Nanobody variants against an RpiR-family transcriptional regulator from Staphylococcus

A loop phenylalanine, set between an asparagine and a glutamate, was the most distinctive feature of the site studied here. The target was a transcriptional regulator of the RpiR family from Staphylococcus, possibly a single domain of it, and the binder was a nanobody. Every structure and every effect on binding described below came from a prediction model, not from a laboratory test.

Target sequence: MVLDHLINENFEQLTENDLHIMSIIHQHIDEMTSMKIHDLSLLTHTSISTIHRLVKKLGFEGYSDFKFLFKNGKS
Starting nanobody sequence: EVQLVESGGGLVQAGGSLRLSCAASGSISDDDILGWYRQAPGKQRVVVASISSYVGPNYSNSVKGRFTISRDNAKNTVYLQMNSLKPEDTAVYYCWLISDSGGFYWGQGTQVTVSS

Predicted structure:
């Protein structure tokens, strides 16, 4: 799954809360290309700024760039 | 729902070894991601190790070369072999699981205390 690679590449920086957000992204992976950051904020019960920090932590410039990773849906 | 139970913690002298076990009472898939995090007194929970079927095991820099994560899916068990233990490894260790179908689970923790 995409999560395996993201965790592998960024392991030292990830927190428990980061893992929680990433698990919810996995549950909704087929919807990610159309997922607005506000919708993800609601699904994860986290702030938009928290999601933005995770996205930067994972090496993306912003949420739009991050969403591109999921263009093929579930692997 | 998966329930996780850690065991194997205890008191050990610096330089010693412990092996932690994490037994799952629900189903574990080959596609699940498993790991450990720890919480030292007065500190945040930090990720220690992870393992999946698709990529190699991961370790935090503080434990690389000393700790080894492994899994036995037939026994629904994850292990953390901890060698060359240091006083700074003193913490509650929690096993965690990210399910292939979704969900994030963790156990109640097991105390590891390393004396100098």
């Amino acid at each position: 799954m995409v999560l395996d690679h993201l965790i592998n590449e960024n392991f030292e920086q990830l927190t428990e809360n980061d893992l929680h957000i990433m698990s919810i992204i996995h549950q909704h992976i087929d919807e990610m290309t159309s997922m607005k950051i506000h919708d993800l904020s609601l699904l994860t019960h986290t702030s938009i700024s928290t999601i933005h920090r995770l996205v930067k932590k994972l090496g993306f410039e912003g949420y739009s760039d991050f969403k591109f990773l999921f263009k093929n849906g579930k692997s | 729902e998966v329930q996780l139970v850690e065991s194997g913690g205890g008191l050990v002298q610096a330089g010693g070894s412990l092996r932690l076990s994490c037994a799952a009472s629900g189903s574990i898939s080959d596609d699940d991601i498993l790991g450990w995090y720890r919480q030292a007194p007065g500190k945040q929970r930090v990720v220690v190790a992870s393992i999946s079927s698709y990529v190699g095991p991961n370790y935090s820099n503080s434990v690389k070369g000393r700790f080894t994560i492994s899994r036995d899916n037939a026994k629904n068990t994850v292990y953390l072999q901890m060698n060359s233990l240091k006083p700074e490894d003193t913490a509650v260790y929690y096993c965690w699981l990210i399910s292939d179908s979704g969900g994030f689970y963790w156990g109640q923790g097991t105390q590891v205390t390393v004396s100098s």

Residues were numbered sequentially along each chain. The phenylalanine was target F11, and in the starting model binder V47, S50 and N58 all lay against it. To one side, binder I33 and V55 covered the target's first helix around D4, with I33 also reaching M1, L3 and I7. To the other, binder Y37, R45 and F104 gathered around target E16, while W96 and I98 rested on L19. Each candidate below was built on the parent sequence, meaning the best design at that point.

1. The first candidate carried S50->T/I98->H/G102->P. In the parent sequence, S50 lay against target F11, I98 sat among L3, L19 and S23, and G102 only grazed H26 and Q27. Here is what the three replacements did to this binder in the model: they lowered predicted affinity sharply, and the parent sequence stood. No pose was reliable enough to show new contacts. One plausible factor was the polarity of histidine, poorly matched to L3 and L19, though the three changes could not be separated.

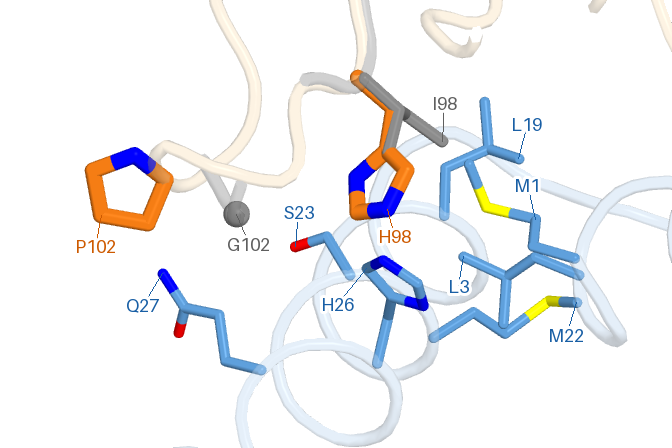
I98->H and G102->P laid onto the earlier design's pose near target L3, L19, S23, H26 and Q27, with old side chains gray, new ones orange and target residues blue. Only one of the repeated predictions is pictured each time, with dashes for its possible hydrogen bonds; the discussion ignores those that don't recur across predictions.

2. The second candidate carried G103->L alone. G103, in CDR3, had brushed target S23 and Q27. The predicted interaction between the target and this variant benefited, and G103->L was carried forward. L103 itself made only slight contact with Q27. Elsewhere, the backbones of R45 and V47 now H-bonded to those of E16 and L14, and the backbone of G102 H-bonded to Q27, while the salt bridge from R45 to E16 was lost. The added backbone bonds probably outweighed that loss.

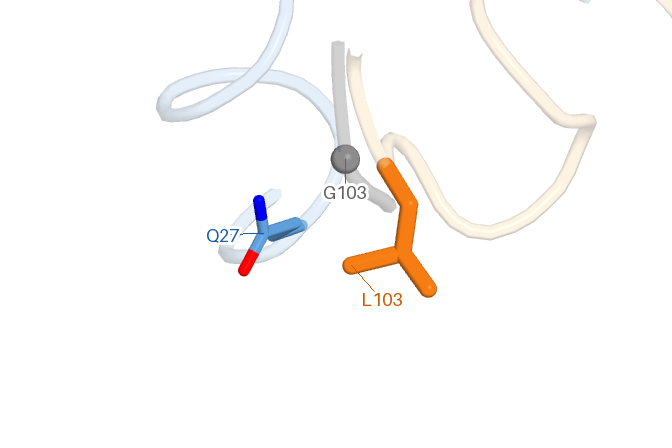
G103->L beside target Q27.

3. The third candidate carried S52->K/N58->I, both in CDR2. S52 had H-bonded to target D4, and N58 had lain against N8 and F11. With both replacements on the binder, predicted affinity decreased greatly relative to the parent sequence, which was kept. The model offered no dependable pose. Isoleucine has no polar group to offer N8, which may have contributed, but the effect of S52->K was not isolated.

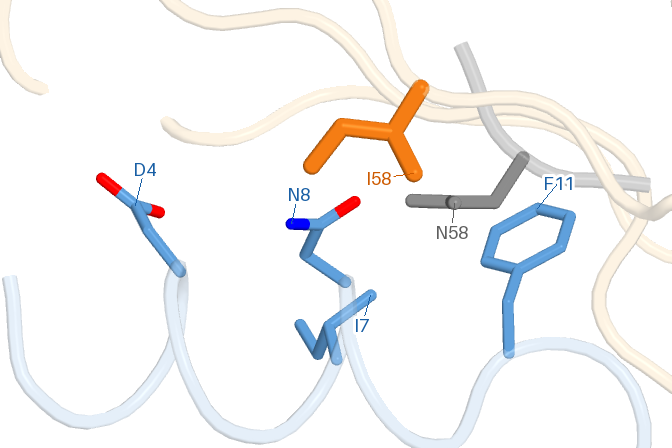
N58->I near target D4, I7, N8 and F11.

4. The fourth candidate carried S101->G alone. S101, in CDR3, had made light contact with target H26 and Q27. The affinity predicted for S101->G trailed that of the parent sequence, so the serine stayed. G101 made the same light contacts as before, and the listed contacts did not explain the drop.

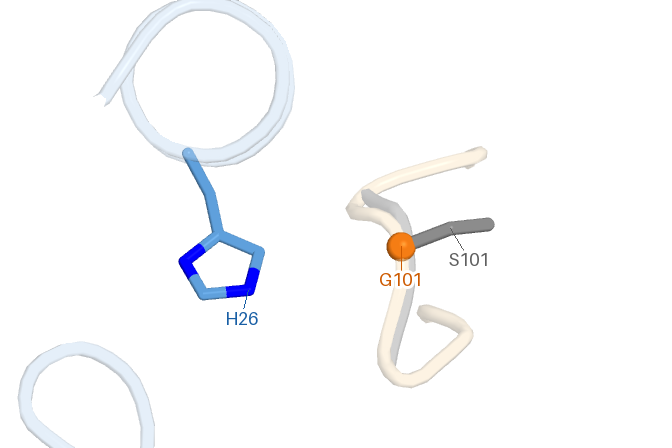
S101->G beside target H26.

5. The fifth candidate carried S52->F/Y54->A/Y59->E. S52 had H-bonded to target D4, Y54 had skimmed the same aspartate, and Y59 had just reached F11. In the model, this trio lowered affinity by a wide margin, and none of it was retained. New contacts could not be read with any confidence. Phenylalanine at 52 cannot replace serine's polar contact with D4, a likely but unisolated part of the loss.

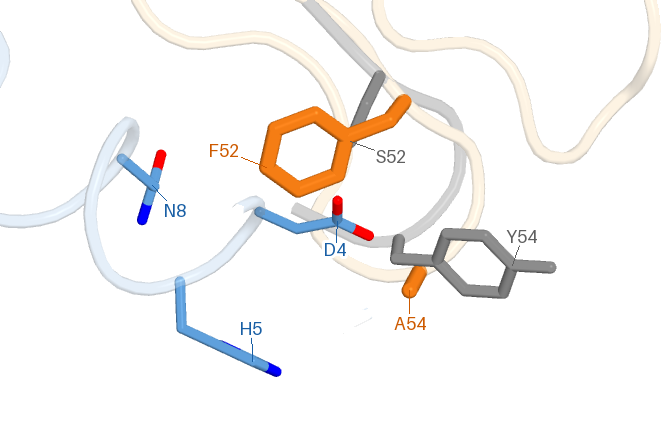
S52->F and Y54->A near target D4, H5 and N8.

6. The sixth candidate carried D31->E/V55->I/F104->W. D31 had scarcely met target M1, V55 had covered D4, H5 and N8, and F104 had lain against E16, L19 and H20. The predicted interaction between the target and this variant suffered badly, leaving the parent sequence in place. The pose was too uncertain to interpret. Tryptophan is larger than phenylalanine and may have fitted poorly at 104, but either of the other changes could also have contributed.

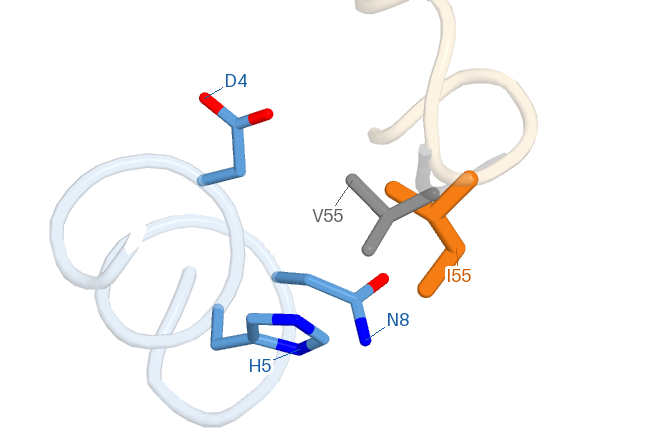
V55->I laid onto the earlier design's pose near target D4, H5 and N8.

7. The seventh candidate carried S52->N/L103->E. S52 had H-bonded to target D4, and L103, gained in the second candidate, had lightly touched Q27. Predicted affinity fell far below that of the parent sequence, and both replacements were dropped. No trustworthy pose emerged. Asparagine is polar like serine, so lost polarity at 52 was an unlikely cause; its greater size, or the new charge at 103, remained possible.

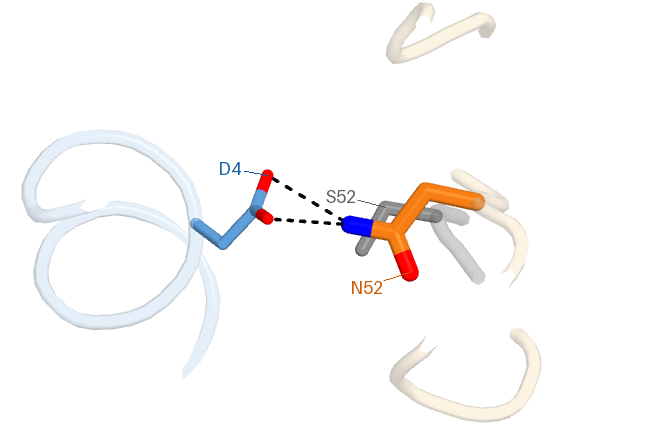
S52->N beside target D4.

8. The eighth candidate carried Y54->N/Y59->L/S101->G. Y54 had only skimmed target D4, Y59 had made slight contact with F11, and S101 had done the same with H26 and Q27. The affinity predicted for this trio exceeded that of the parent sequence, and all three replacements were carried forward. N54 now H-bonded to D4, N58 H-bonded to the backbone of N8, and S60 came to rest on F11; L59 and G101 still made only light contact. The new polar contacts probably helped, although the trio was not dissected, and S101->G had lowered predicted affinity when tried alone.

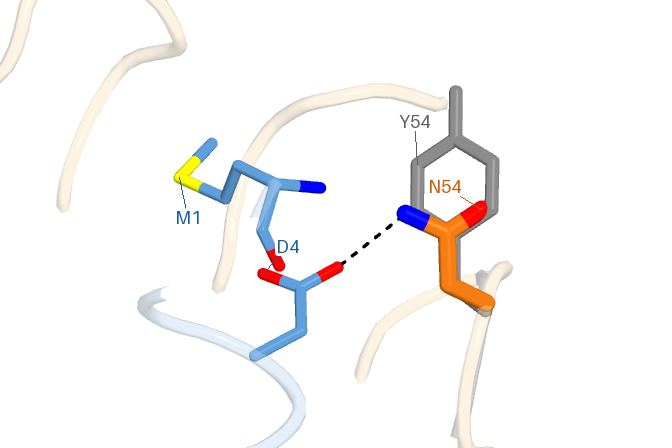
Y54->N near target M1 and D4.

9. The ninth candidate carried D100->V alone. The backbone of D100, in CDR3, had H-bonded to target H26. In the model, this replacement left affinity about the same, and D100 was kept. V100 made the same backbone H-bond to H26. Because that bond did not involve the side chain, exchanging a charged group for a nonpolar one probably mattered little here.

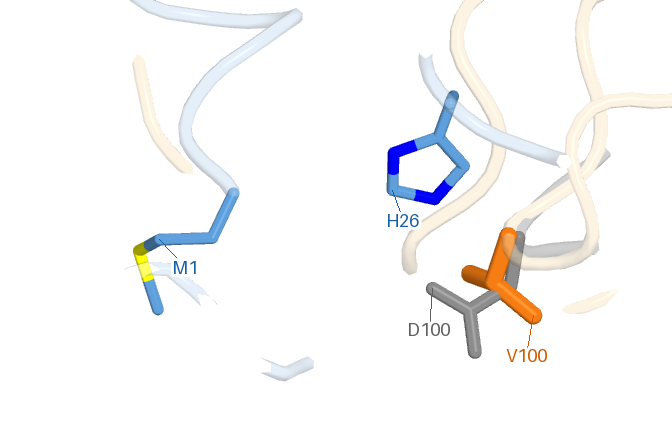
D100->V near target M1 and H26.

10. The tenth candidate carried L59->F/I98->V/F104->Y. L59 had just reached target F11, I98 had filled the space by L3, L19 and S23, and F104 had lain against E16, L19 and H20. The predicted interaction between the target and this variant suffered severely, and the parent sequence remained unchanged. The model was too unsure of the complex to show replacement contacts. Valine is smaller than isoleucine and may have filled the space by L3 and L19 less well, but the three effects were entangled.

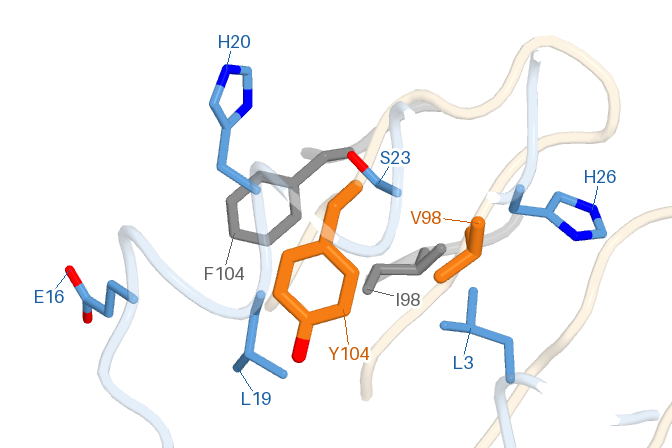
I98->V and F104->Y near target L3, E16, L19, H20, S23 and H26.

11. The eleventh candidate carried S99->K/F104->Y. S99 had barely met target H26, while F104 had covered E16, L19 and H20. Predicted affinity decreased relative to the parent sequence, and neither replacement was kept. Y104 gained an H-bond to E16 and stayed against E16 and H20, but lost L19; K99 merely grazed M1. The backbone H-bonds from R45 to E16 and from V47 to L14 also disappeared, as did V47's packing on L14. Tyrosine's added polarity may have suited L19 poorly, though S99->K could have contributed.

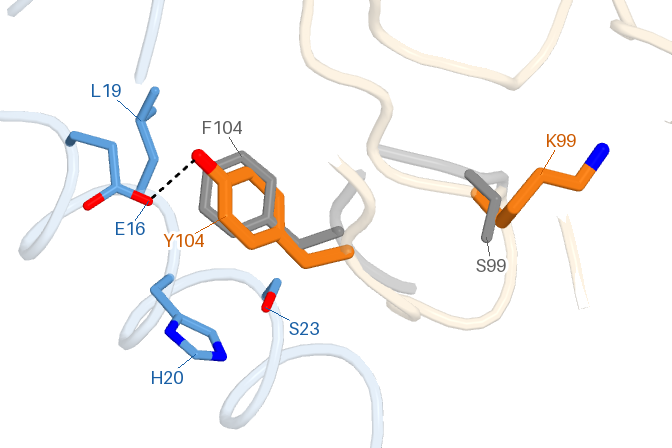
S99->K and F104->Y near target E16, L19, H20 and S23.

12. The twelfth candidate carried V55->F/D100->G. V55 had rested on target D4, H5 and N8, and the backbone of D100 had H-bonded to H26. The affinity predicted for this pair exceeded that of the parent sequence, and both replacements were carried forward. F55 covered the same three residues, and G100 kept the backbone H-bond. N58 lost its H-bond to the backbone of N8, and S60 moved off F11. The larger nonpolar surface of phenylalanine may have compensated, but the pair was not separated.

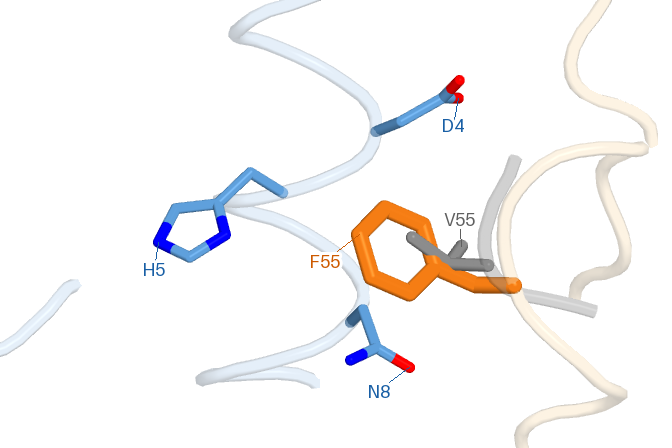
V55->F near target D4, H5 and N8.

13. The thirteenth candidate carried I33->V alone. I33, in CDR1, had nestled against target M1, L3, D4 and I7. In the model, this replacement lowered affinity, and isoleucine was retained. V33 made only slight contact with D4 and I7 and no longer reached M1 or L3. The smaller side chain probably covered too little of this largely nonpolar patch.

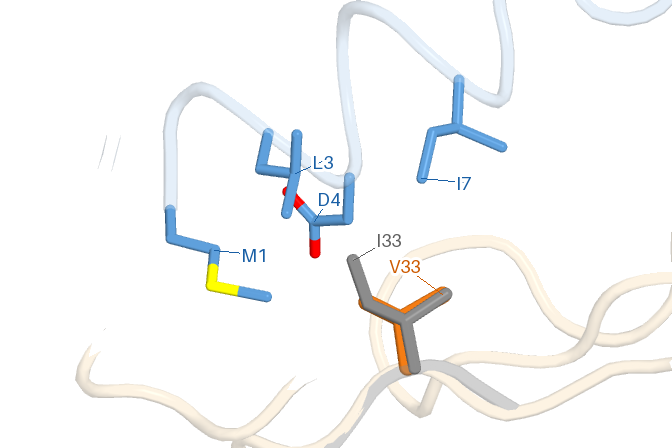
I33->V near target M1, L3, D4 and I7.

14. The fourteenth candidate carried F55->N/N58->L/G100->P. F55 had covered target D4, H5 and N8; N58 had H-bonded to N8 and lain against F11; and the backbone of G100 had H-bonded to H26. The predicted interaction between the target and this variant suffered, and the parent sequence stood. N55 H-bonded to the backbone of D4 but lost H5. L58 touched N8 and F11 without an H-bond, P100 kept its backbone bond, N54 moved against D4, and I98 lost S23. The smaller, polar N55 probably gave up useful nonpolar cover, though three changes were mixed.

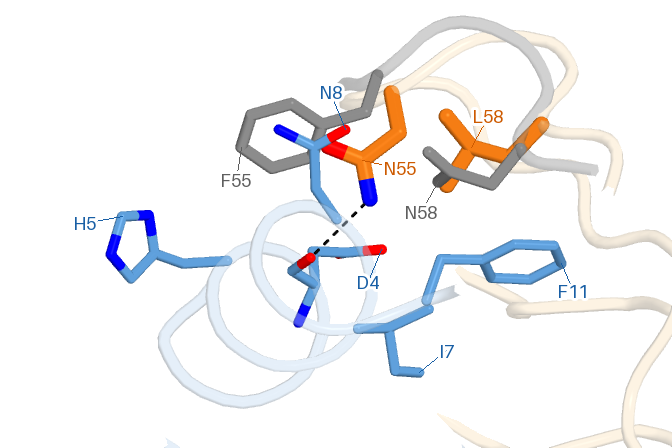
F55->N and N58->L near target D4, H5, I7, N8 and F11.

15. The fifteenth candidate carried F55->Y/N58->K. F55 had covered target D4, H5 and N8, and N58 had H-bonded to N8 while resting on F11. Predicted affinity decreased relative to the parent sequence, which was left as it was. Y55 kept all three neighbors and added an H-bond to H5. K58 still lay against N8 and F11 but lost the H-bond, and I98 again lost S23. The missing polar contact at N8 was one plausible cause.

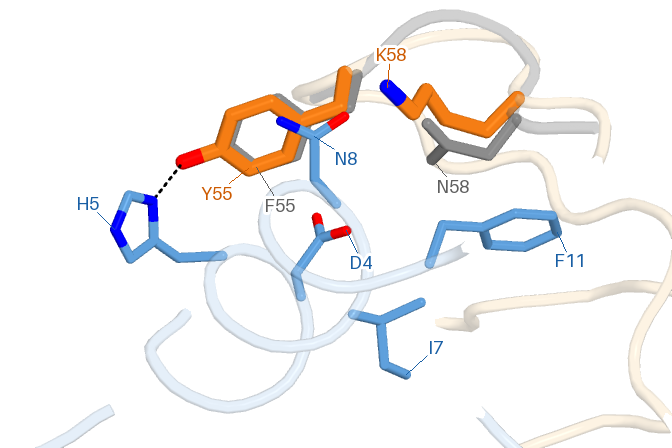
F55->Y and N58->K near target D4, H5, I7, N8 and F11.

16. The sixteenth candidate carried N58->E/S99->A. N58 had H-bonded to target N8 and lain against F11, and S99 had lightly touched H26. The affinity predicted for this pair trailed that of the parent sequence by a wide margin, and both were discarded. E58 kept F11 but lost N8, A99 had no steady contact with the target, and I98 moved off L19. Losing the H-bond to N8 probably hurt, but the share due to S99->A was unknown.

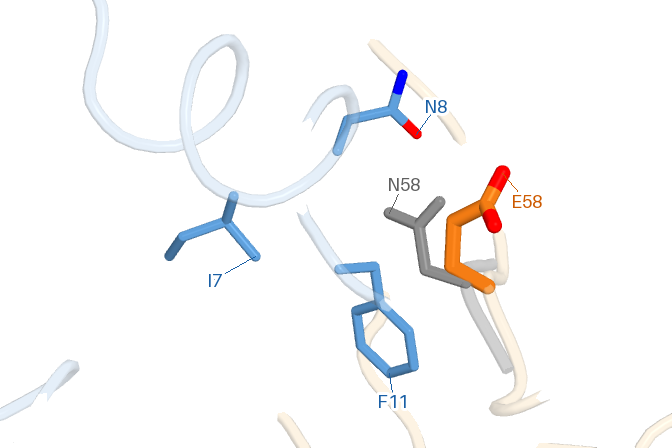
N58->E near target I7, N8 and F11.

17. The seventeenth candidate carried S52->R alone. S52 by then made only light contact with target D4. In the model, this replacement lowered affinity sharply, and the serine stayed. R52 lay against D4 and formed a salt bridge with it, yet I33 lost I7, N54 lost its H-bond to D4, and F55 lost N8. The bulk of arginine probably disturbed its neighbors at a cost the new charge pairing did not repay.

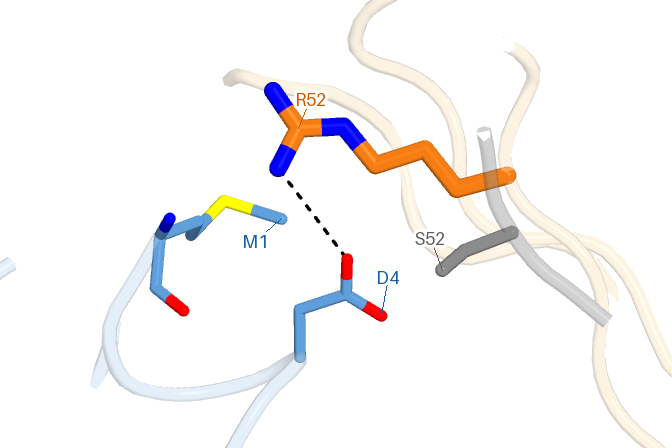
S52->R near target M1 and D4.

18. The eighteenth candidate carried F55->H/N58->A. F55 had covered target D4, H5 and N8, and N58 had H-bonded to N8 and rested on F11. The predicted interaction between the target and this variant suffered greatly, and neither replacement was adopted. H55 kept the same three neighbors, and S60 returned to F11, but A58 scarcely met N8 or F11. Alanine's small, nonpolar side chain could not supply the lost H-bond, a likely contributor alongside the change at 55.

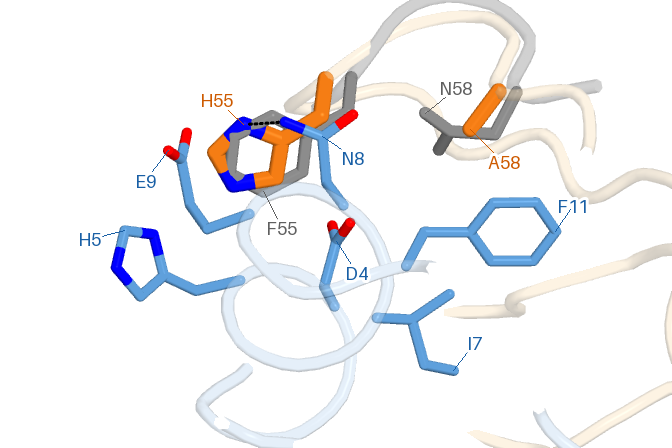
F55->H and N58->A near target D4, H5, I7, N8, E9 and F11.

The best design overall was therefore the twelfth candidate, which combined G103->L, Y54->N, Y59->L, S101->G, V55->F and D100->G. Its predicted affinity was far above that of the starting nanobody, and the model had moderate confidence in its interface.

Final nanobody sequence: EVQLVESGGGLVQAGGSLRLSCAASGSISDDDILGWYRQAPGKQRVVVASISSNFGPNLSNSVKGRFTISRDNAKNTVYLQMNSLKPEDTAVYYCWLISGGGLFYWGQGTQVTVSS

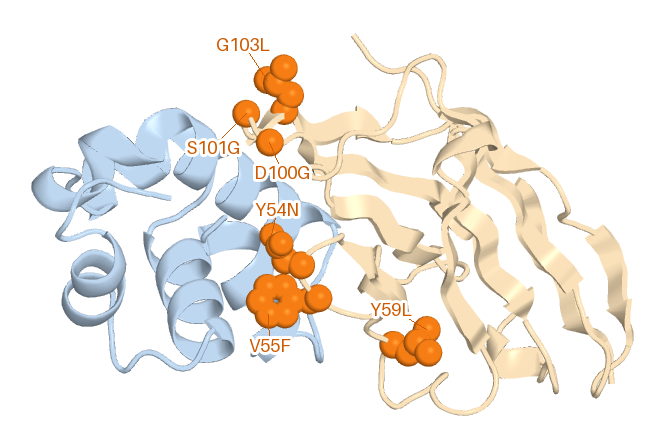
The whole final complex, with the target pale blue, the binder pale orange and the side chains that differ from the start shown as orange spheres.

Taken together, the predictions favored a binder that covered the target's first helix with nonpolar side chains and held a few polar contacts beside them. At 33, isoleucine was preferred over valine, a result isolated by a single change. At 55, phenylalanine arrived in a favorable pair, while asparagine, tyrosine and histidine all appeared in weaker candidates, each alongside a change at 58. Isoleucine at 98 and phenylalanine at 104 suited the surface around target L19; every replacement there came in a losing group, so the preference was consistent but not isolated.

Among the polar positions, asparagine at 58 was best left alone: isoleucine, leucine, lysine, glutamate and alanine all accompanied losses, though never by themselves. Asparagine at 54 offered an H-bond to target D4. Serine at 52 appeared to need to stay small, since lysine, phenylalanine, asparagine and arginine all coincided with large predicted losses, and arginine did so alone.

In CDR3, leucine at 103 was favored on its own. The backbone contacts from 100 to target H26 and from 102 to Q27 were worth preserving, and position 100 tolerated valine. Glycine at 101 was unfavorable alone but acceptable within a favorable group, so its value depended on context or remained uncertain. The framework contacts of Y37, R45, V47 and N61 with the stretch from F11 to E16, and that of W96 with L19, were never tested by replacement; keeping them was the cautious choice.

The main thing to avoid was a new polar or charged contact bought at the expense of its neighbors. The salt bridge from R52 to D4, and the H-bonds from Y104 to E16 and from Y55 to H5, all appeared in candidates with lower predicted affinity.